The target was the tRNA(fMet)-specific endonuclease VapC from Actinomycetes.

Target sequence: MPSLDTNVLLRWLIQDVPEQTALVDELLARGGRFRVDDVAIIETVFVLERVMKLSRRTVGDSLEVLISTACLDFDRRLWNEIAESYVAHPKVSVADIFLALGARDGGAAPLLTFDQKLAGQVDDAALVR

Starting antibody Fv, numbered sequentially along each chain: VH: QVQLQESGPGLVKPSETLSLTCTVSGFGEEPFILHWVRQAPGKGLEWLGVISLNGNTYYNTPFTSRLTISVDTSKNQFSLKLSSVTAADTAVYYCARSVILPLDHWGQGTLVTVSS VL: EIVLTQSPDFQSVTPKEKVTITCRASQSVHPKLHWYQQKPDQSPKLLIKHAKKLESGIPSRFSGSGSGTDFTLTINSLEAEDAATYYCQQSNSFPWTFGQGTKLEIK

The two are predicted to dock like this:
Amino acid sequence: MPSLDTNVLLRWLIQDVPEQTALVDELLARGGRFRVDDVAIIETVFVLERVMKLSRRTVGDSLEVLISTACLDFDRRLWNEIAESYVAHPKVSVADIFLALGARDGGAAPLLTFDQKLAGQVDDAALVR
Amino acid sequence: QVQLQESGPGLVKPSETLSLTCTVSGFGEEPFILHWVRQAPGKGLEWLGVISLNGNTYYNTPFTSRLTISVDTSKNQFSLKLSSVTAADTAVYYCARSVILPLDHWGQGTLVTVSS
Amino acid sequence: EIVLTQSPDFQSVTPKEKVTITCRASQSVHPKLHWYQQKPDQSPKLLIKHAKKLESGIPSRFSGSGSGTDFTLTINSLEAEDAATYYCQQSNSFPWTFGQGTKLEIK
Repeated sequence: MPSLDTNVLLRWLIQDVPEQTALVDELLARGGRFRVDDVAIIETVFVLERVMKLSRRTVGDSLEVLISTACLDFDRRLWNEIAESYVAHPKVSVADIFLALGARDGGAAPLLTFDQKLAGQVDDAALVR
Repeated sequence: QVQLQESGPGLVKPSETLSLTCTVSGFGEEPFILHWVRQAPGKGLEWLGVISLNGNTYYNTPFTSRLTISVDTSKNQFSLKLSSVTAADTAVYYCARSVILPLDHWGQGTLVTVSS
Repeated sequence: EIVLTQSPDFQSVTPKEKVTITCRASQSVHPKLHWYQQKPDQSPKLLIKHAKKLESGIPSRFSGSGSGTDFTLTINSLEAEDAATYYCQQSNSFPWTFGQGTKLEIK
């Protein structure tokens, strides 16, 4: 099962480089499954939000597209919960939400942080004291 | 607010080149790709092709030999040229944009009639 | 190329009825299947994105469902203003394609 990197996900989501997008579309249409690492999803969100300046709503829609794509192999339950929290907490980064919910799922909650907004908005995060 | 506006001549003679411009405004910093779609009178929607802001294009198969889509980013203008037109190319021509979503903003459309 | 086939081509409908329009794709396109409404002499207007997500400002009587190759647009309690032509469209693969359209008229 091959893996997809961040740029492949971006070509498929944004379709901004049509010839490369067509290659990705054809790849996914052949059938089979493709691994998507959590880091690739986090990096995708960073590019969409910070580099491309897309609104949080638009970035949230792209996460929904990823979650709905059956041939991609990643933790859909976790990422659906991250996507909901990301939209609900517009000042909290996707990476911080991933760390907090990942810590919960790994039996290592709370995530300890100096970030007051993160600790105040995400139940699985707490301030260092 | 995003606004798209098509412009160009409404009448083109057979065998000549149809030439249209789409001017896009109100998009802020959000990147997008620009599509051309047409609709013959009384018929359905037909996707013609797309262009990115970097000038990368993809054309629908029937049009690959006749269609040129281009962009002038300094003017936020996109152009469509369709060569060797016939009466079958008579249609309302739309420009529309996408980002991650489908075609969420459309121009008002412009009718181009191909007639002697 | 992905062919989208809508059914029916035309339907004469009574206000307040539930209306169902189908779209069948020649290969899997989920979740990148979208629905547009086009009223006479107007540009198409996005109704439903990604099979089931209602676009902002669209009345809740519109809904979308389906997966894989089979998709449905539903109007729950038709209103007179819903008389229009409806198109499905896929953005799964270039070239992007539209269904042939479904025209709804009021009886």

All structures and effects described here were predicted by a structural model and have not been verified by experiment.

The first step changed heavy-chain Leu101, which lay in CDR-H3 against target Asp61, to Arg. The predicted effect was positive, and this became the working design. Arg101 formed a salt bridge with target Asp25, hydrogen-bonded to the Trp12 backbone and rested against Gln15. Its long, positively charged side chain probably suited this acidic, polar spot well enough to offset the loss of a hydrogen bond from light-chain Lys32 to target Trp12.

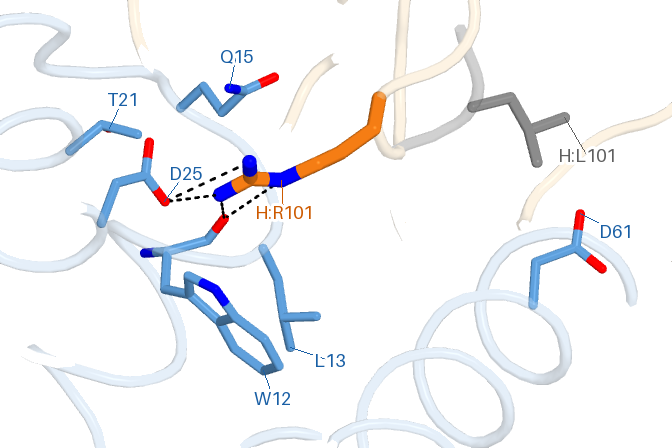
Heavy-chain Leu101 to Arg, with the old side chain in gray, the new one in orange and target residues, including Trp12, Gln15, Asp25 and Asp61, in blue. Each close-up shows one of several predicted models, with close polar atoms joined by dashes; the text counts only contacts that most of the models share.

The second step changed heavy-chain Val50, heavy-chain Ser52 and light-chain Asn92 each to Tyr. On the target, Val50 had touched Pro18, Ser52 had hydrogen-bonded to the Asp16 backbone, and Asn92 had grazed Asp25. The set was computed to be unfavorable and was dropped. Tyr50 bonded to the backbone of target Gln15 and Tyr92 reached target Ala29, but Tyr52 lacked the serine's hydrogen bond. That loss, or crowding in CDR-H2, may have outweighed the gains.

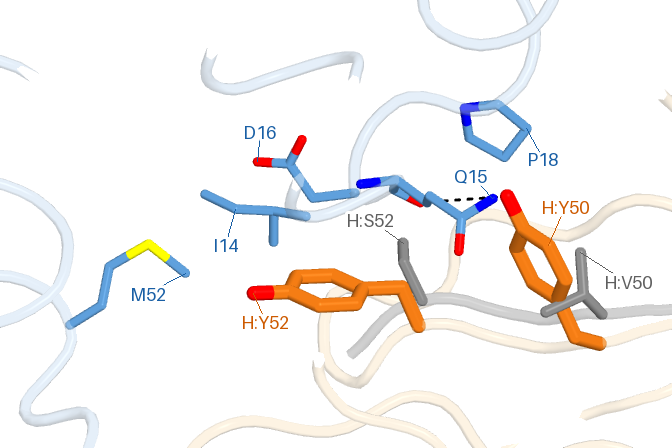
Heavy-chain Val50 to Tyr and Ser52 to Tyr, with target Gln15, Asp16 and Pro18.

Next came light-chain Lys32 to Phe and Trp96 to Tyr, at positions touching target Trp12 and Gln15, respectively. The pair was computed to be favorable and joined the working design. Phe32 contacted target Val65 as well as Trp12, while Tyr96 hydrogen-bonded to target Gln15. A ring plausibly suited the hydrophobic patch and a hydroxyl the amide, though neither edit was tested alone.

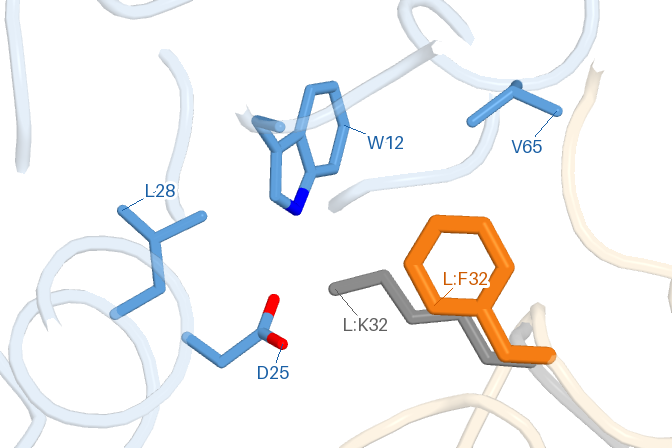
Light-chain Lys32 to Phe, with target Trp12 and Val65.

The fourth step combined heavy-chain Glu30 to Met and Arg101 to Met with light-chain Asn92 to Lys. Glu30 had leaned on target Leu54, Arg101 had engaged target Trp12, Gln15 and Asp25, and Asn92 had skimmed that same aspartate. The predicted effect was negative, so none was kept. Met30 and Lys92 made only glancing contacts. Met101 lay against target Leu13 and Gln15 without the arginine's salt bridge or hydrogen bond, a likely cost.

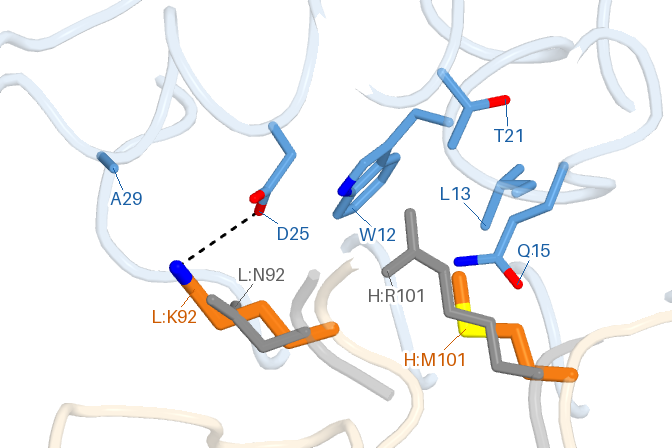
Heavy-chain Arg101 to Met and light-chain Asn92 to Lys, with target Leu13, Gln15 and Asp25.

In CDR-L3, the fifth step changed light-chain Ser93 to Asp and Phe94 to Ser. The serine had brushed target Asp25, and the ring had covered target Gln15, Pro18 and Thr21. Computed to be unfavorable, the pair was set aside. Asp93 put a negative charge near target Asp25, and Ser94 held no lasting contact, suggesting repulsion, lost packing or both.

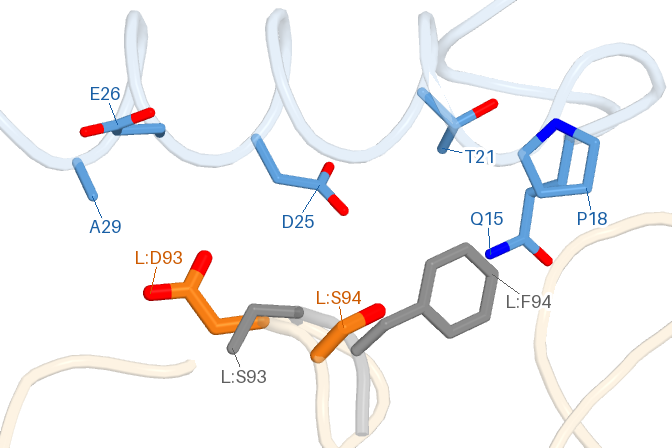
Light-chain Ser93 to Asp and Phe94 to Ser, with target Gln15, Pro18, Thr21 and Asp25.

The sixth step started from those same contacts, changing light-chain Ser93 to Gln and Phe94 to Tyr. It also changed heavy-chain Asn56, loosely beside target Asp16, Val17 and Pro18, to Gly. The predicted effect was neutral, and the working design stood. Tyr94 hydrogen-bonded to target Gln15 and lay on Pro18 and Ala22, while Gln93 and Gly56 stayed peripheral. Retaining a ring and adding no acid may explain the tolerance.

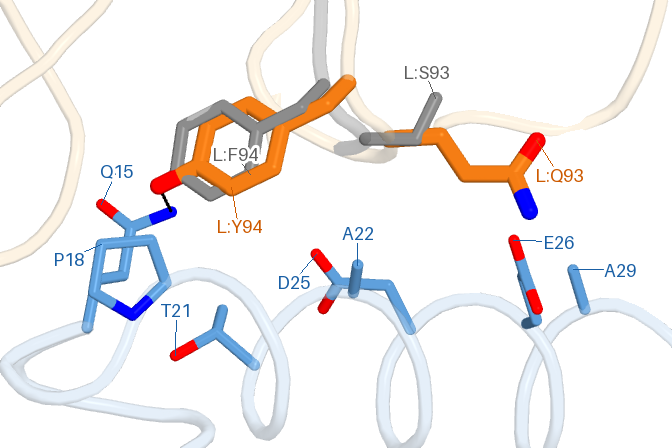
Light-chain Ser93 to Gln and Phe94 to Tyr, with target Gln15, Pro18, Ala22 and Asp25.

Heavy-chain Arg101 to Ser was then paired with light-chain Phe94 to Thr, replacing the partner of target Asp25 and the ring over target Pro18 and Thr21. This was computed to be strongly unfavorable and was discarded. Both shorter side chains scarcely reached the target, probably leaving the surface around its Gln15 poorly engaged.

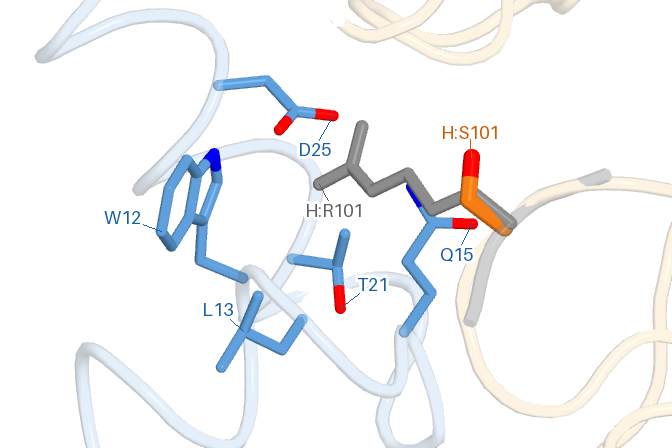
Heavy-chain Arg101 to Ser, with target Trp12, Gln15 and Asp25.

The eighth step changed heavy-chain Tyr58 to Ile, Val99 to Tyr and Arg101 to Ser. Their target partners had included Pro18, Leu54 and Asp25, respectively. The predicted effect was strongly negative, and the edits were dropped. Ile58 still touched target Pro18 and Tyr99 added target Thr58, but Ser101 had no stable contact. Losing the arginine again seemed a likely cause, although the other edits may have contributed.

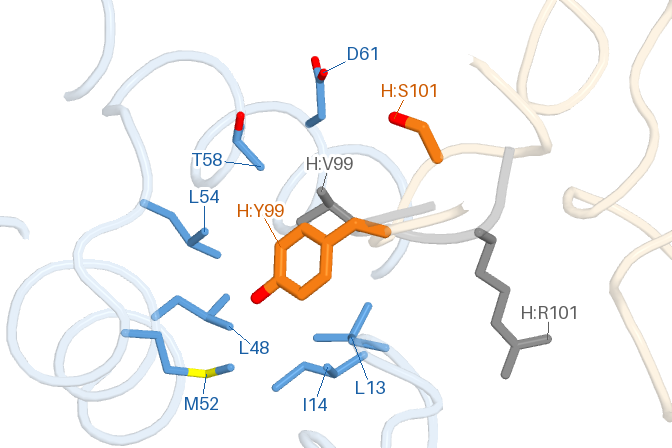
Heavy-chain Val99 to Tyr and Arg101 to Ser, with target Leu13, Leu54 and Thr58.

Heavy-chain Glu30 to His, Asn56 to Tyr and Arg101 to Asn followed. The old residues had, in turn, touched target Leu54, skimmed the Asp16 to Pro18 stretch, and bonded to Trp12 and Asp25. The combination was computed to be unfavorable and was not kept. His30 stayed on target Leu54, Tyr56 met target Val17, and Asn101 hydrogen-bonded to the backbone of target Leu13. These contacts apparently could not replace those of the charged arginine.

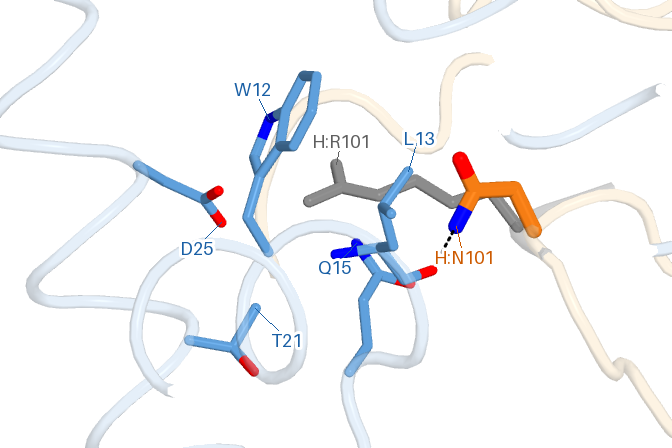
Heavy-chain Arg101 to Asn, with target Trp12, Leu13 and Asp25.

The tenth step changed only heavy-chain Glu29, which rested against target Lys53, to Asp. The edit was computed to be neutral and was not adopted. Asp29 kept the contact, so the length of this acid seemed to matter little.

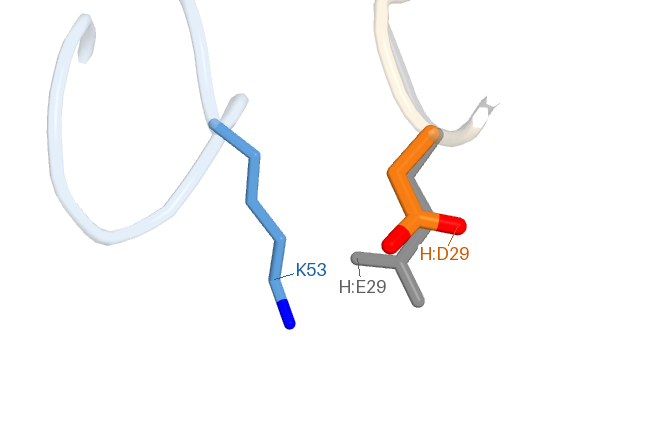
Heavy-chain Glu29 to Asp, with target Lys53.

The next step joined heavy-chain Val99 to Phe with light-chain Lys49 to His. Val99 had touched target Leu54, and Lys49, a framework residue, had formed a salt bridge with target Asp61. The predicted effect was negative, leaving the working design unchanged. Phe99 spread across target Ile14, Met52, Leu54 and Thr58, but His49 lost its hold on the target. The broader packing may not have repaid the missing charge pair, or the ring may itself have fitted poorly.

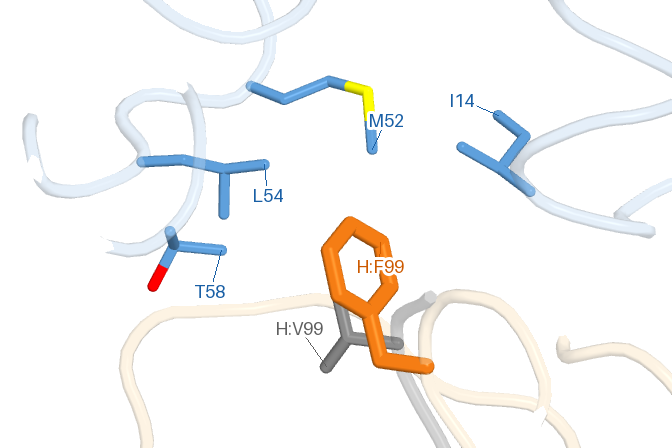
Heavy-chain Val99 to Phe, with target Ile14, Met52, Leu54 and Thr58.

In the twelfth step, heavy-chain Tyr58, lying on target Pro18, was changed to Trp. The predicted effect was negligible, and Tyr stayed. The larger ring kept target Pro18 and added Ala22, an extra contact that brought no evident benefit.

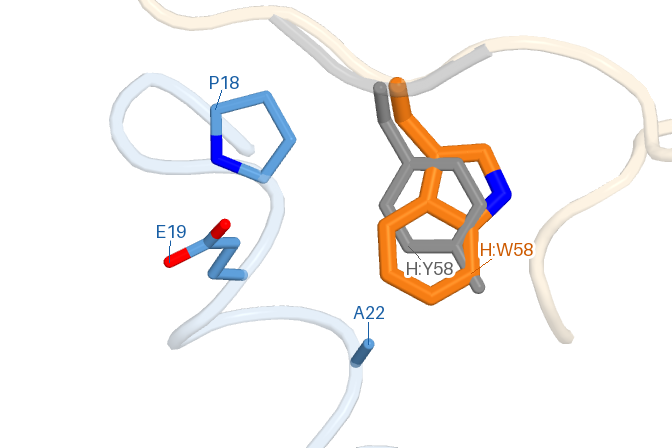
Heavy-chain Tyr58 to Trp, with target Pro18 and Ala22.

Light-chain Ser93 to Gly then removed a side chain that only grazed target Asp25. This was computed to be neutral and was not carried forward. Gly93 made similarly faint contact, suggesting that the serine contributed little.

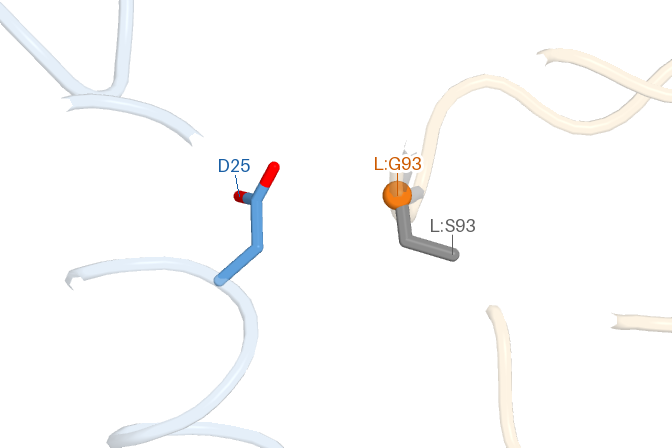
Light-chain Ser93 to Gly, with target Asp25.

The fourteenth step changed heavy-chain Val99 to Trp and light-chain Lys53 to His. The valine had sat on target Leu54, and the lysine had formed salt bridges with target Asp61 and Glu64. The pair was computed to be unfavorable and was dropped. Trp99 added target Thr58, whereas His53 merely brushed target Glu64. Histidine, shorter and mostly uncharged, was probably a poor partner for this acidic helix, though the bulk of Trp99 could also have hurt.

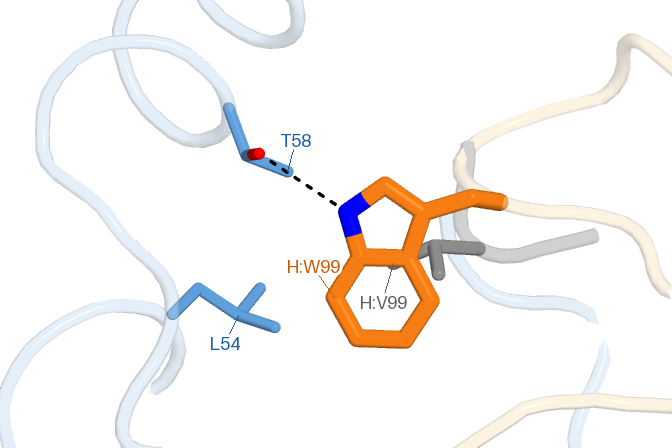
Heavy-chain Val99 to Trp, with target Leu54 and Thr58.

The fifteenth step changed heavy-chain Pro31 to Tyr, Ile33 to Asn and Pro102 to Ser. Pro31 had touched target Met52 and Leu54, Ile33 had touched target Gln15, and Pro102 had no consistent partner. The predicted effect was positive, and all three entered the working design. Tyr31 lay against target Ile14, Asp16 and Met52, and its backbone hydrogen-bonded to that of Met52. Asn33 bonded to the backbone of target Ile14 and Gln15, and heavy-chain Asn56 to that of target Asp16. Pairing with exposed backbone plausibly helped, but an indirect role for Ser102, still without a partner, could not be excluded.

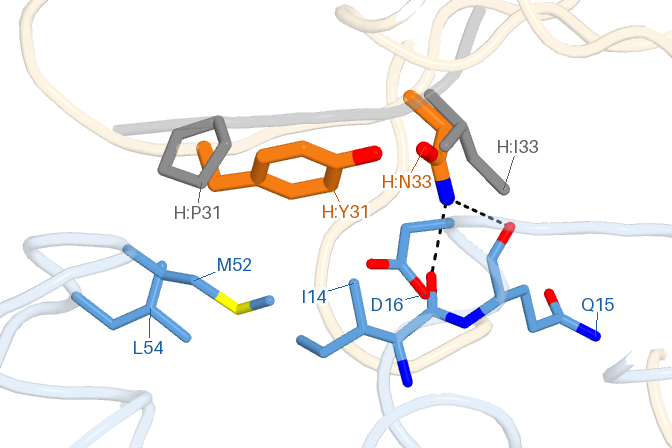
Heavy-chain Pro31 to Tyr and Ile33 to Asn, with target Ile14, Gln15, Asp16 and Met52.

The sixteenth step changed heavy-chain Val50 to Thr, Asn56 to Arg and Arg101 to Leu. On the target, these had respectively grazed Pro18, bonded to the Asp16 backbone, and engaged Trp12, Gln15 and Asp25. The set was computed to be unfavorable and was discarded. Thr50 and Arg56 made little or no contact, and Leu101 rested on target Leu13 and Gln15. The polar bonds lost at heavy-chain positions 56 and 101 were the likely cost.

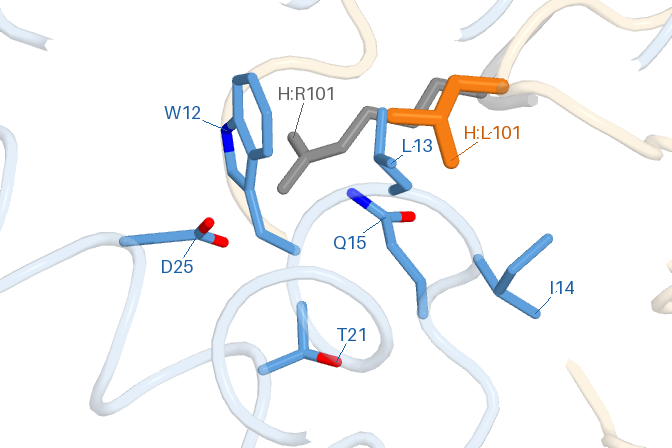
Heavy-chain Arg101 to Leu, with target Trp12, Leu13, Gln15 and Asp25.

The best design overall was the working design from the fifteenth step, carrying heavy-chain Tyr31, Asn33, Arg101 and Ser102 and light-chain Phe32 and Tyr96. Relative to the start, their combined predicted effect was strongly positive.

Final design: VH: QVQLQESGPGLVKPSETLSLTCTVSGFGEEYFNLHWVRQAPGKGLEWLGVISLNGNTYYNTPFTSRLTISVDTSKNQFSLKLSSVTAADTAVYYCARSVIRSLDHWGQGTLVTVSS VL: EIVLTQSPDFQSVTPKEKVTITCRASQSVHPFLHWYQQKPDQSPKLLIKHAKKLESGIPSRFSGSGSGTDFTLTINSLEAEDAATYYCQQSNSFPYTFGQGTKLEIK

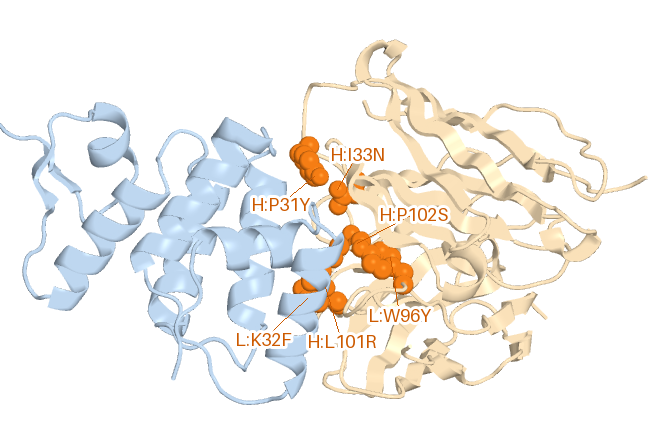
The final complex, with the target in pale blue, the binder in pale orange and side chains that differ from the start as orange spheres.

Against this target, the predictions most clearly favored Arg at heavy-chain 101, reaching target Asp25 and the Trp12 backbone. They also favored hydrogen-bond partners for the backbone of target Ile14 to Asp16, supplied by heavy-chain Asn33, Ser52 and Asn56, with heavy-chain Tyr31 alongside. In the light chain, they favored Phe32 on target Trp12 and Val65, an aromatic residue at 94 on target Pro18, Tyr96 at target Gln15, and Lys49 and Lys53 facing the target's acidic helix. Apart from Arg101, these preferences rested on grouped edits.

The substitutions tried singly at heavy-chain 29 and 58 and light-chain 93 made little difference. The predictions disfavored combinations that removed heavy-chain Arg101, put tyrosines at heavy-chain 50 and 52, shrank light-chain 94, placed an acid beside target Asp25, or gave up light-chain Lys49 or Lys53 while enlarging heavy-chain 99.